The starting design is a helical minibinder of 93 residues. Its first and third helices lie along one long helix of the target, and its fourth reaches across to the neighbouring helices and a loop. The target is a Consortin N-terminal domain-containing protein from ray-finned fish (Actinopteri), possibly just one domain of it.

Starting design: KLKGLSPKERKKVLAKYQKEALKEVKKLEKKVPKEALKKDGFNKIANKFPKLKKKLPVSKDRAILLSLLKKALKEQIKEERKENGEDPDADDD

Target: MRRPAAGAGFMSRAGMLSDDREALYVQGRQFQQQGEPEAARKCFLTCLQGLTHVHSFQSLPDCLHQIAEVFNHEKKYVKALRFIQAEKMFYEVALADLTALQGSSGKSTVLTILAYTV

Folding the sequences together gives this model.
Amino acid sequence: MRRPAAGAGFMSRAGMLSDDREALYVQGRQFQQQGEPEAARKCFLTCLQGLTHVHSFQSLPDCLHQIAEVFNHEKKYVKALRFIQAEKMFYEVALADLTALQGSSGKSTVLTILAYTV
Amino acid sequence: KLKGLSPKERKKVLAKYQKEALKEVKKLEKKVPKEALKKDGFNKIANKFPKLKKKLPVSKDRAILLSLLKKALKEQIKEERKENGEDPDADDD
């Protein structure tokens, strides 16, 4: 069991661990509750930096949704579309992954990667 | 979210989320001039993605999504630097 140290929410230049990325997402949601949408947006966008696999960030679709909502509220609809489209694509890929696994029992690489990132 | 669900139940939940996201896409598209949508390369690829994924392995679909996310992130960082009066290419590489 690992507890983040004080300042564990800071983002290293080299990369971000999965737990740190999730903690940063939570911090962004806290900024929203505090009425600080610009700080929230920076947190959410930083969650996307250095991402090497789309399933290594468990809250990725939620994060994309929140980014889209920030831009929607700012009436920046083209930008909001980009991130809601990405959220849609995430679900489309996840559905394709499940369908492929049901049709072929020998292709377990995706499940192995998902288990690894948890 | 998906813990403890059978593969069939997971598929239903993901399909629901996909349909909800599609509804939000359509709402936003009505607020954007069609010429702006035509010019936006990200939205063009995303709208063609359901067709493309039928022809591609799932690993390529994930790579396309990741590439699009990286491009969107880089573009947003450039725009925020411009809004702050900074050099949009400060970390040039």

None of these binders has been made or tested, so every structure and outcome is a prediction. Each trial mutates the parent sequence, meaning the best binder so far.

## Trial 1: V32->R

The binder's V32 sits in a loop, against the target's Y77 and V78. What does V32->R do to recognition of the target?

Predicted recognition suffers badly, and the variant cannot be placed reliably on the target. A long, charged arginine probably fits poorly on this hydrophobic patch. Valine stays.

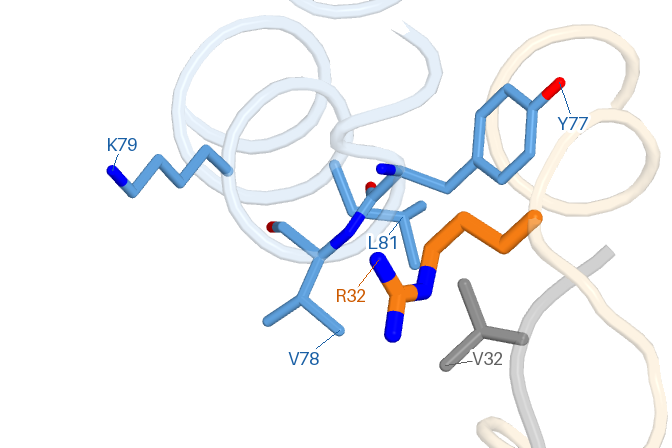
V32->R laid onto the parent's pose, with the old side chain gray, the new one orange, and target residues Y77, V78, K79 and L81 blue. In every panel, a dashed line is a polar contact in that particular model; the text counts only contacts that most of the models share.

## Trial 2: P7->T + I77->S

P7, in helix 1, grazes the target's L98 and Q102, while I77, in helix 4, grazes its Q49. Does P7->T + I77->S bind more tightly than the parent sequence?

No, predicted binding is essentially unchanged. T7 rests on target Q102, and S77 has no lasting partner. Both old contacts were slight, so there was probably little to lose. Neither mutation is kept.

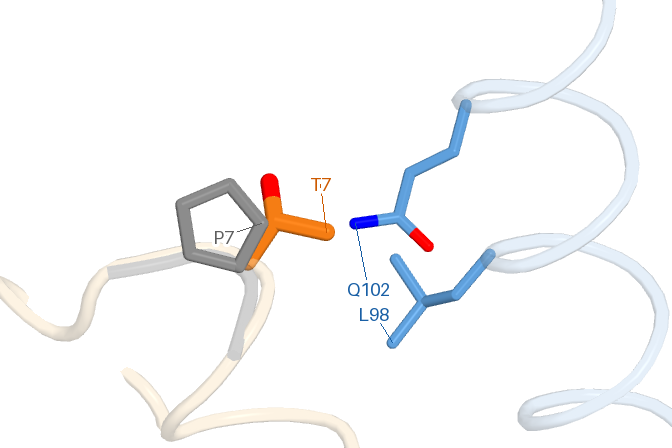
P7->T beside target L98 and Q102.

## Trial 3: K1->N + K11->I

The binder's terminal K1 forms a salt bridge with target D62. K11, in helix 1, brushes target L95, L98, T99 and Q102. With K1->N + K11->I, is binding tightened or loosened?

Tightened, according to the prediction, and both mutations join the parent sequence. N1 gives up the bridge, while I11 settles against target L98. Isoleucine plausibly suits this leucine-rich surface better than lysine, though the two mutations' effects cannot be separated.

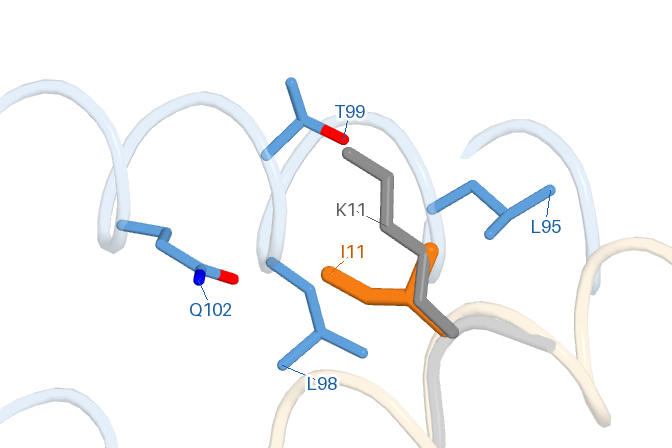
K11->I among target L95, L98, T99 and Q102.

## Trial 4: L73->V

L73, in helix 4, lies against target L45, L48 and Q49. Could L73->V boost binding?

Yes, a boost is predicted, and the mutation is carried forward. V73 retains only target L48, but the binder gains hydrogen bonds from K70 to the backbone of target L51 and from Q76 to target K79. The smaller side chain may let the helix seat better.

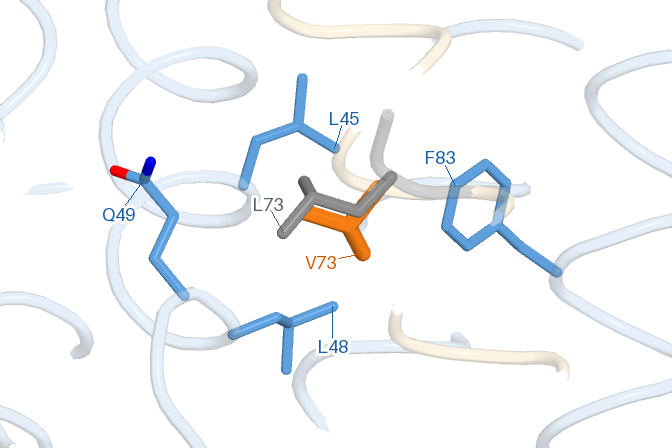
L73->V with target L45, L48, Q49 and F83.

## Trial 5: Y17->M

Y17, in helix 1, leans on target Y91. Is Y17->M likely to strengthen binding?

No, it is predicted to be neutral, and tyrosine stays. Methionine meets the same ring, suggesting that this contact needs no aromatic partner.

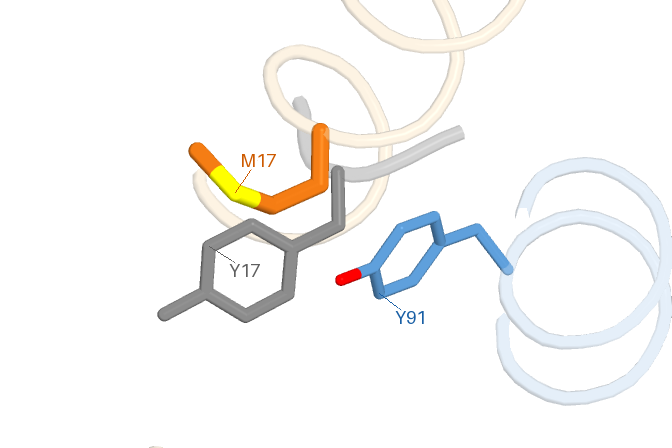
Y17->M beside target Y91.

## Trial 6: Q18->K

Q18, also in helix 1, touches target Y91, E92 and L95. Would you call Q18->K a favourable change?

It is computed to be neither favourable nor harmful, and is dropped. K18 keeps the same neighbours but forms no salt bridge with target E92, which may be why its charge adds nothing.

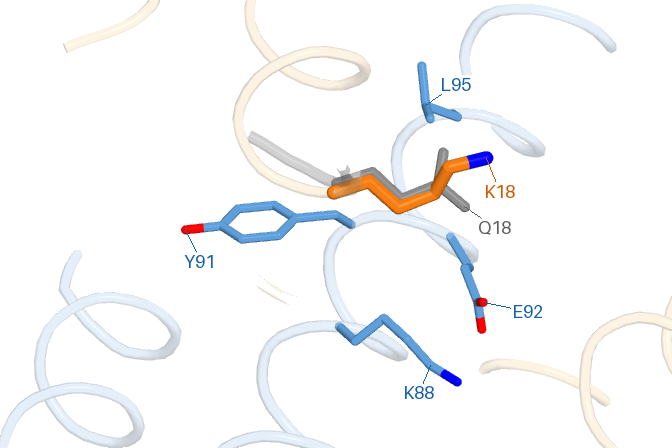
Q18->K with target K88, Y91, E92 and L95.

## Trial 7: F42->D

F42, in helix 3, rests on target R82 and A86. How does F42->D affect recognition?

Modelled recognition looks essentially the same, so phenylalanine remains. D42 finds no stable contact, and binder D40 loses its salt bridge to target R82. The binder's E75 pairs with that arginine instead, perhaps compensating.

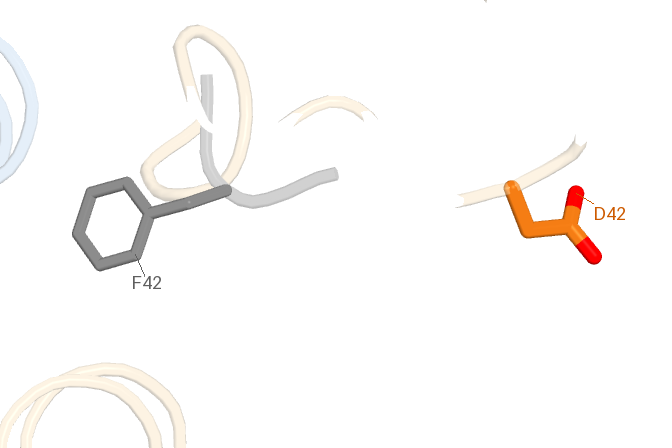
F42->D, with the old binder laid onto the new pose and no target residue near enough to draw.

## Trial 8: L28->M + L69->V

L28, in helix 1, nestles among target A80, L81 and I84, while L69, in helix 4, meets target L64. Does L28->M + L69->V hold the target more tightly?

No, predicted binding hardly moves, and the pair is set aside. Both positions keep their partners, with M28 adding target N72 and Y77, and V69 adding target L48. These hydrophobic replacements seem to do much the same job as the leucines.

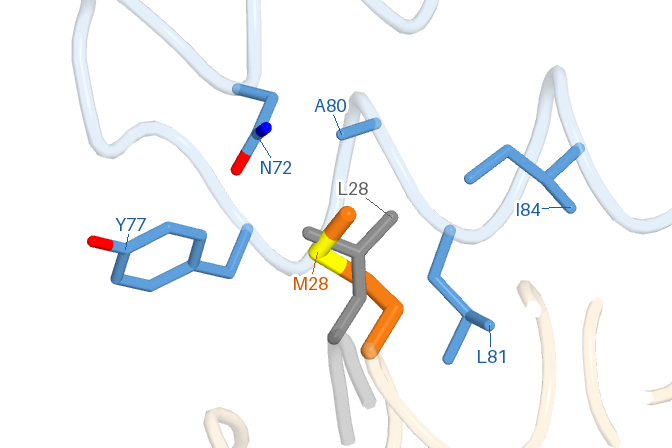
L28->M among target N72, Y77, A80, L81 and I84.

## Trial 9: D91->R

D91, in the binder's tail, just reaches target Q49. Does D91->R tighten binding or loosen it?

Seemingly neither, in the model, and aspartate stays. R91 makes no lasting contact, so the charge reversal is probably too peripheral to matter.

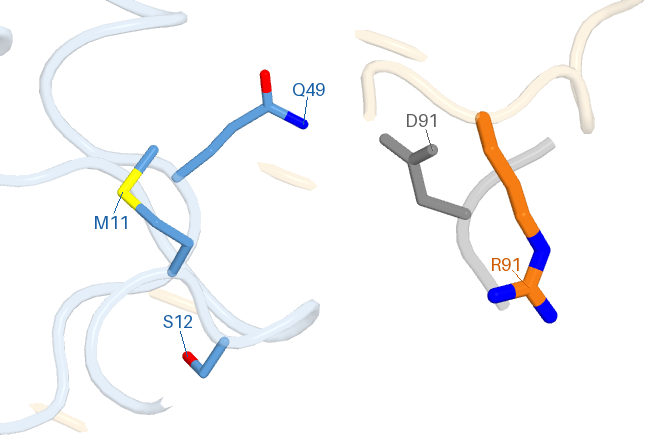
D91->R with target M11, S12 and Q49.

## Trial 10: E29->Q

E29, in helix 1, lies against target L81. Could E29->Q raise affinity?

No, affinity is expected to stay level, and the mutation is dropped. Q29 touches the same leucine, a contact that presumably depends more on shape than on charge.

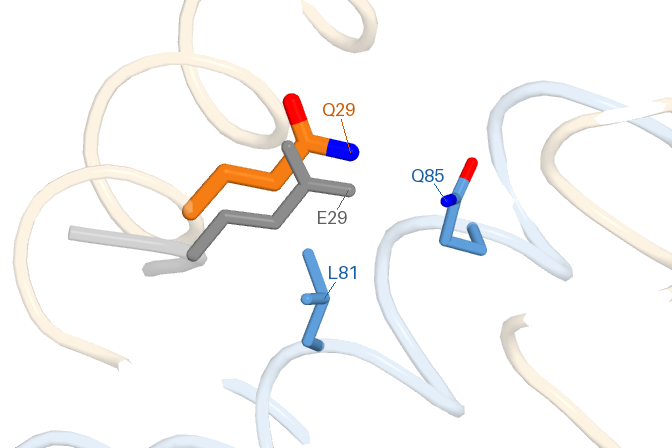
E29->Q beside target L81 and Q85.

## Trial 11: L69->S + N84->E

In helix 4, L69 contacts target L64, and N84 skims target K42. Is L69->S + N84->E likely to strengthen binding?

No, it is predicted to weaken it, and neither mutation is kept. E84 forms a salt bridge with target K42, but S69 leaves target L64 and only grazes A86. The lost hydrophobic packing may outweigh the new bridge, although neither mutation is tried alone.

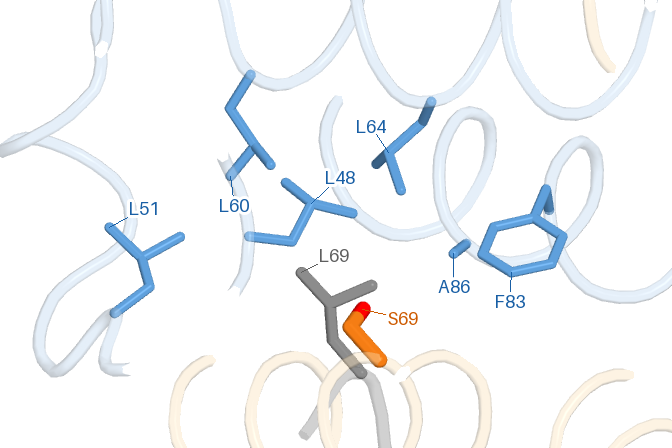
L69->S among target L48, L51, L60, L64, F83 and A86.

## Trial 12: R81->L

R81, late in helix 4, has no regular partner on the target. Is R81->L favourable for binding?

The prediction is neutral, so arginine remains. The new leucine merely brushes target F10, probably burying too little surface to help.

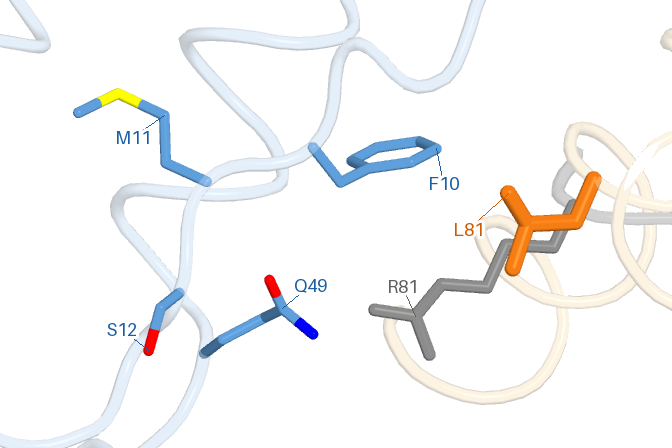
R81->L with target F10, M11, S12 and Q49.

## Trial 13: D61->L

D61, early in helix 4, lightly touches target V93. What is the effect of D61->L on recognition?

Predicted recognition improves, and the mutation enters the parent sequence. L61 still only grazes that valine, so its own contacts do not explain the gain. Elsewhere, binder Q18 gains a hydrogen bond to target E92, and binder F42 reaches target M89. Removing a charge beside a nonpolar surface may help.

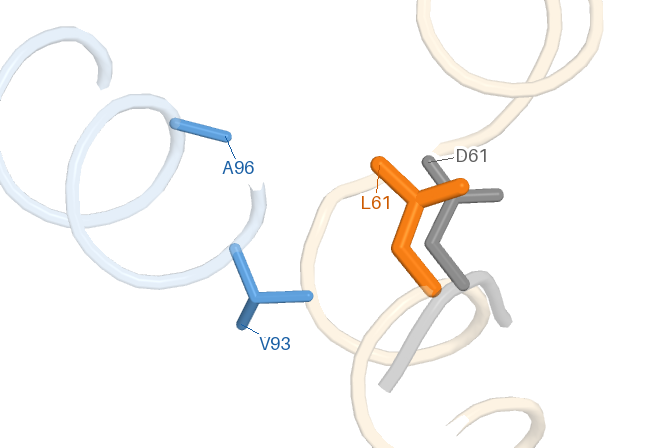
D61->L beside target V93 and A96.

## Trial 14: N43->D

N43, in helix 3, sits against target L81. Does N43->D bind more tightly than the parent sequence?

No, computed binding is about the same, and asparagine stays. D43 trades that packing for a hydrogen bond to target Q85, apparently an even exchange.

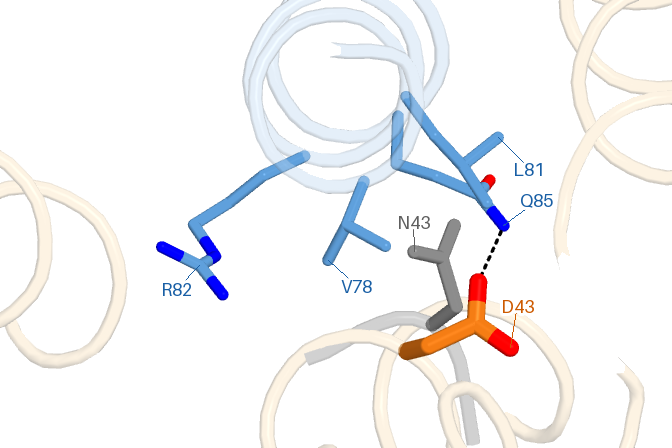
N43->D with target V78, L81, R82 and Q85.

## Trial 15: Q18->E

The binder's Q18 now touches target Y91 and hydrogen-bonds to target E92. With Q18->E, is binding tightened or loosened?

Neither, by the look of the prediction, and glutamine remains. E18 loses the hydrogen bond and lies against target E92 and L95. Two negative charges now sit close together, and the contacts do not explain why this costs so little.

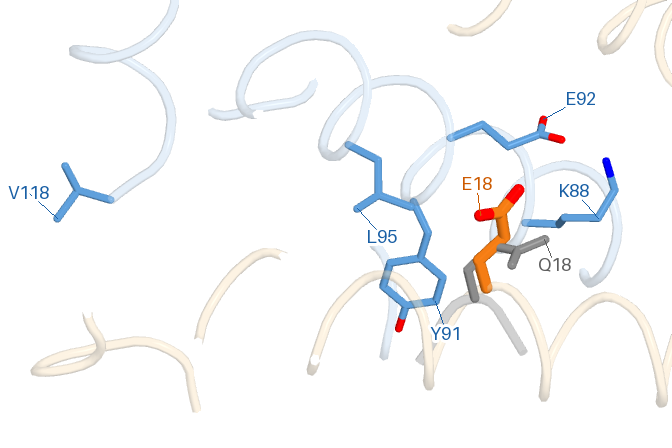
Q18->E with target K88, Y91, E92, L95 and V118.

## Trial 16: Y17->M

The parent sequence now carries L61, and its Y17 still rests on target Y91. Could Y17->M boost binding in this setting?

No, predicted binding stays level, and the mutation is again dropped. M17 keeps the ring contact, apparently standing in for tyrosine. A new salt bridge between binder K53 and target E92 brings no evident gain.

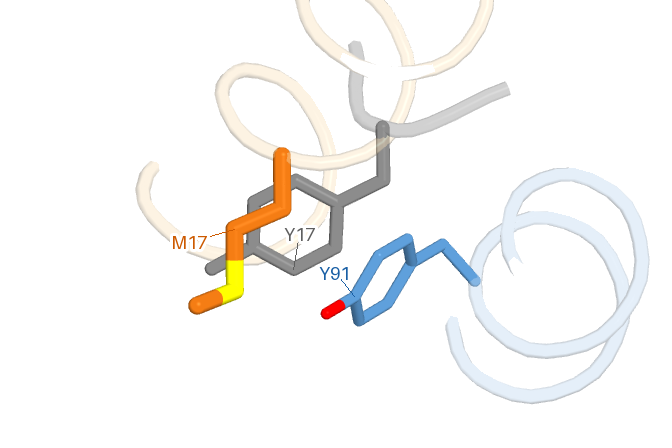
Y17->M next to target Y91.

## Trial 17: Y17->L + R81->K

The binder's Y17 meets target Y91, and its R81 now skims target Q49. Is Y17->L + R81->K likely to strengthen binding?

No, the pair is predicted to be neutral and is not kept. L17 holds the ring contact, while K81 has no steady partner. Leucine, like methionine, seems to offer enough nonpolar surface.

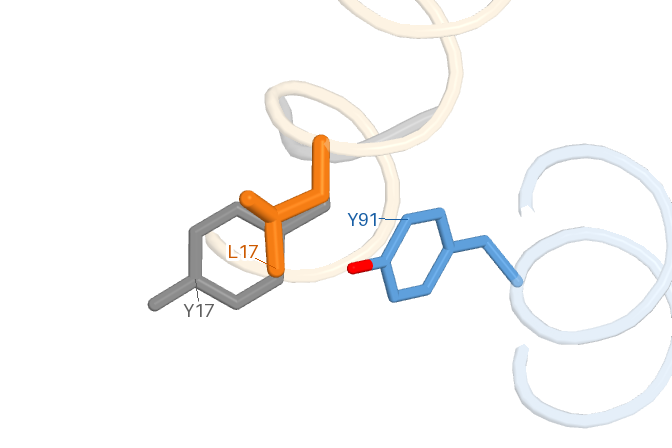
Y17->L beside target Y91.

## The final design and what the target favours

The best design carries K1->N + K11->I + D61->L + L73->V. It is predicted to bind far better than the start, with a confidently modelled interface.

Final design: NLKGLSPKERIKVLAKYQKEALKEVKKLEKKVPKEALKKDGFNKIANKFPKLKKKLPVSKLRAILLSLLKKAVKEQIKEERKENGEDPDADDD

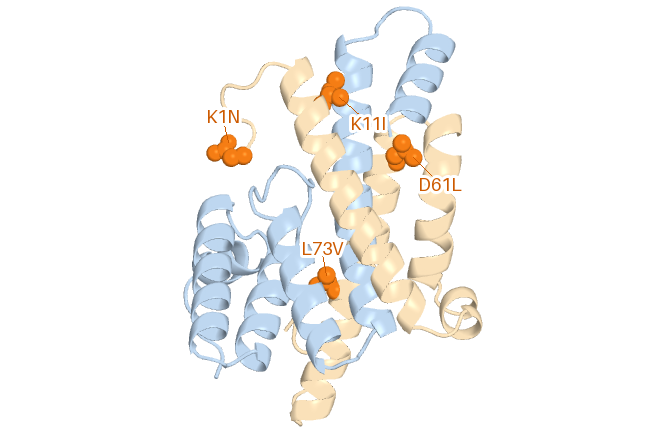
The final complex, with the target pale blue, the binder pale orange, and side chains that differ from the start as orange spheres.

What does this target want from a binder? The predictions favour broad hydrophobic coverage. The binder's I11 and L14 cover the target's stretch from Y91 to L98, its V25 and L28 meet target L81 and I84, and its compact V32 fits target Y77 and V78. Binder F49, L65 and L68 gather around target M89. Facing target L64 and L48, position 69 appears to need a nonpolar side chain, and position 73 does better with valine than leucine. At binder position 61, leucine is favoured over aspartate.

Polar contacts accompany this packing, although their individual worth is untested. Binder D40, R62, E79 and E80 form salt bridges with target R82, D97, K79 and R41 respectively, and binder K70 and Q76 add hydrogen bonds.

Binder positions 17, 18, 29, 42, 43, 81 and 91 tolerate the replacements tried, with no predicted gain. The predictions argue against arginine at position 32 and, less certainly, against a small polar residue at 69, even when it comes with a new salt bridge elsewhere.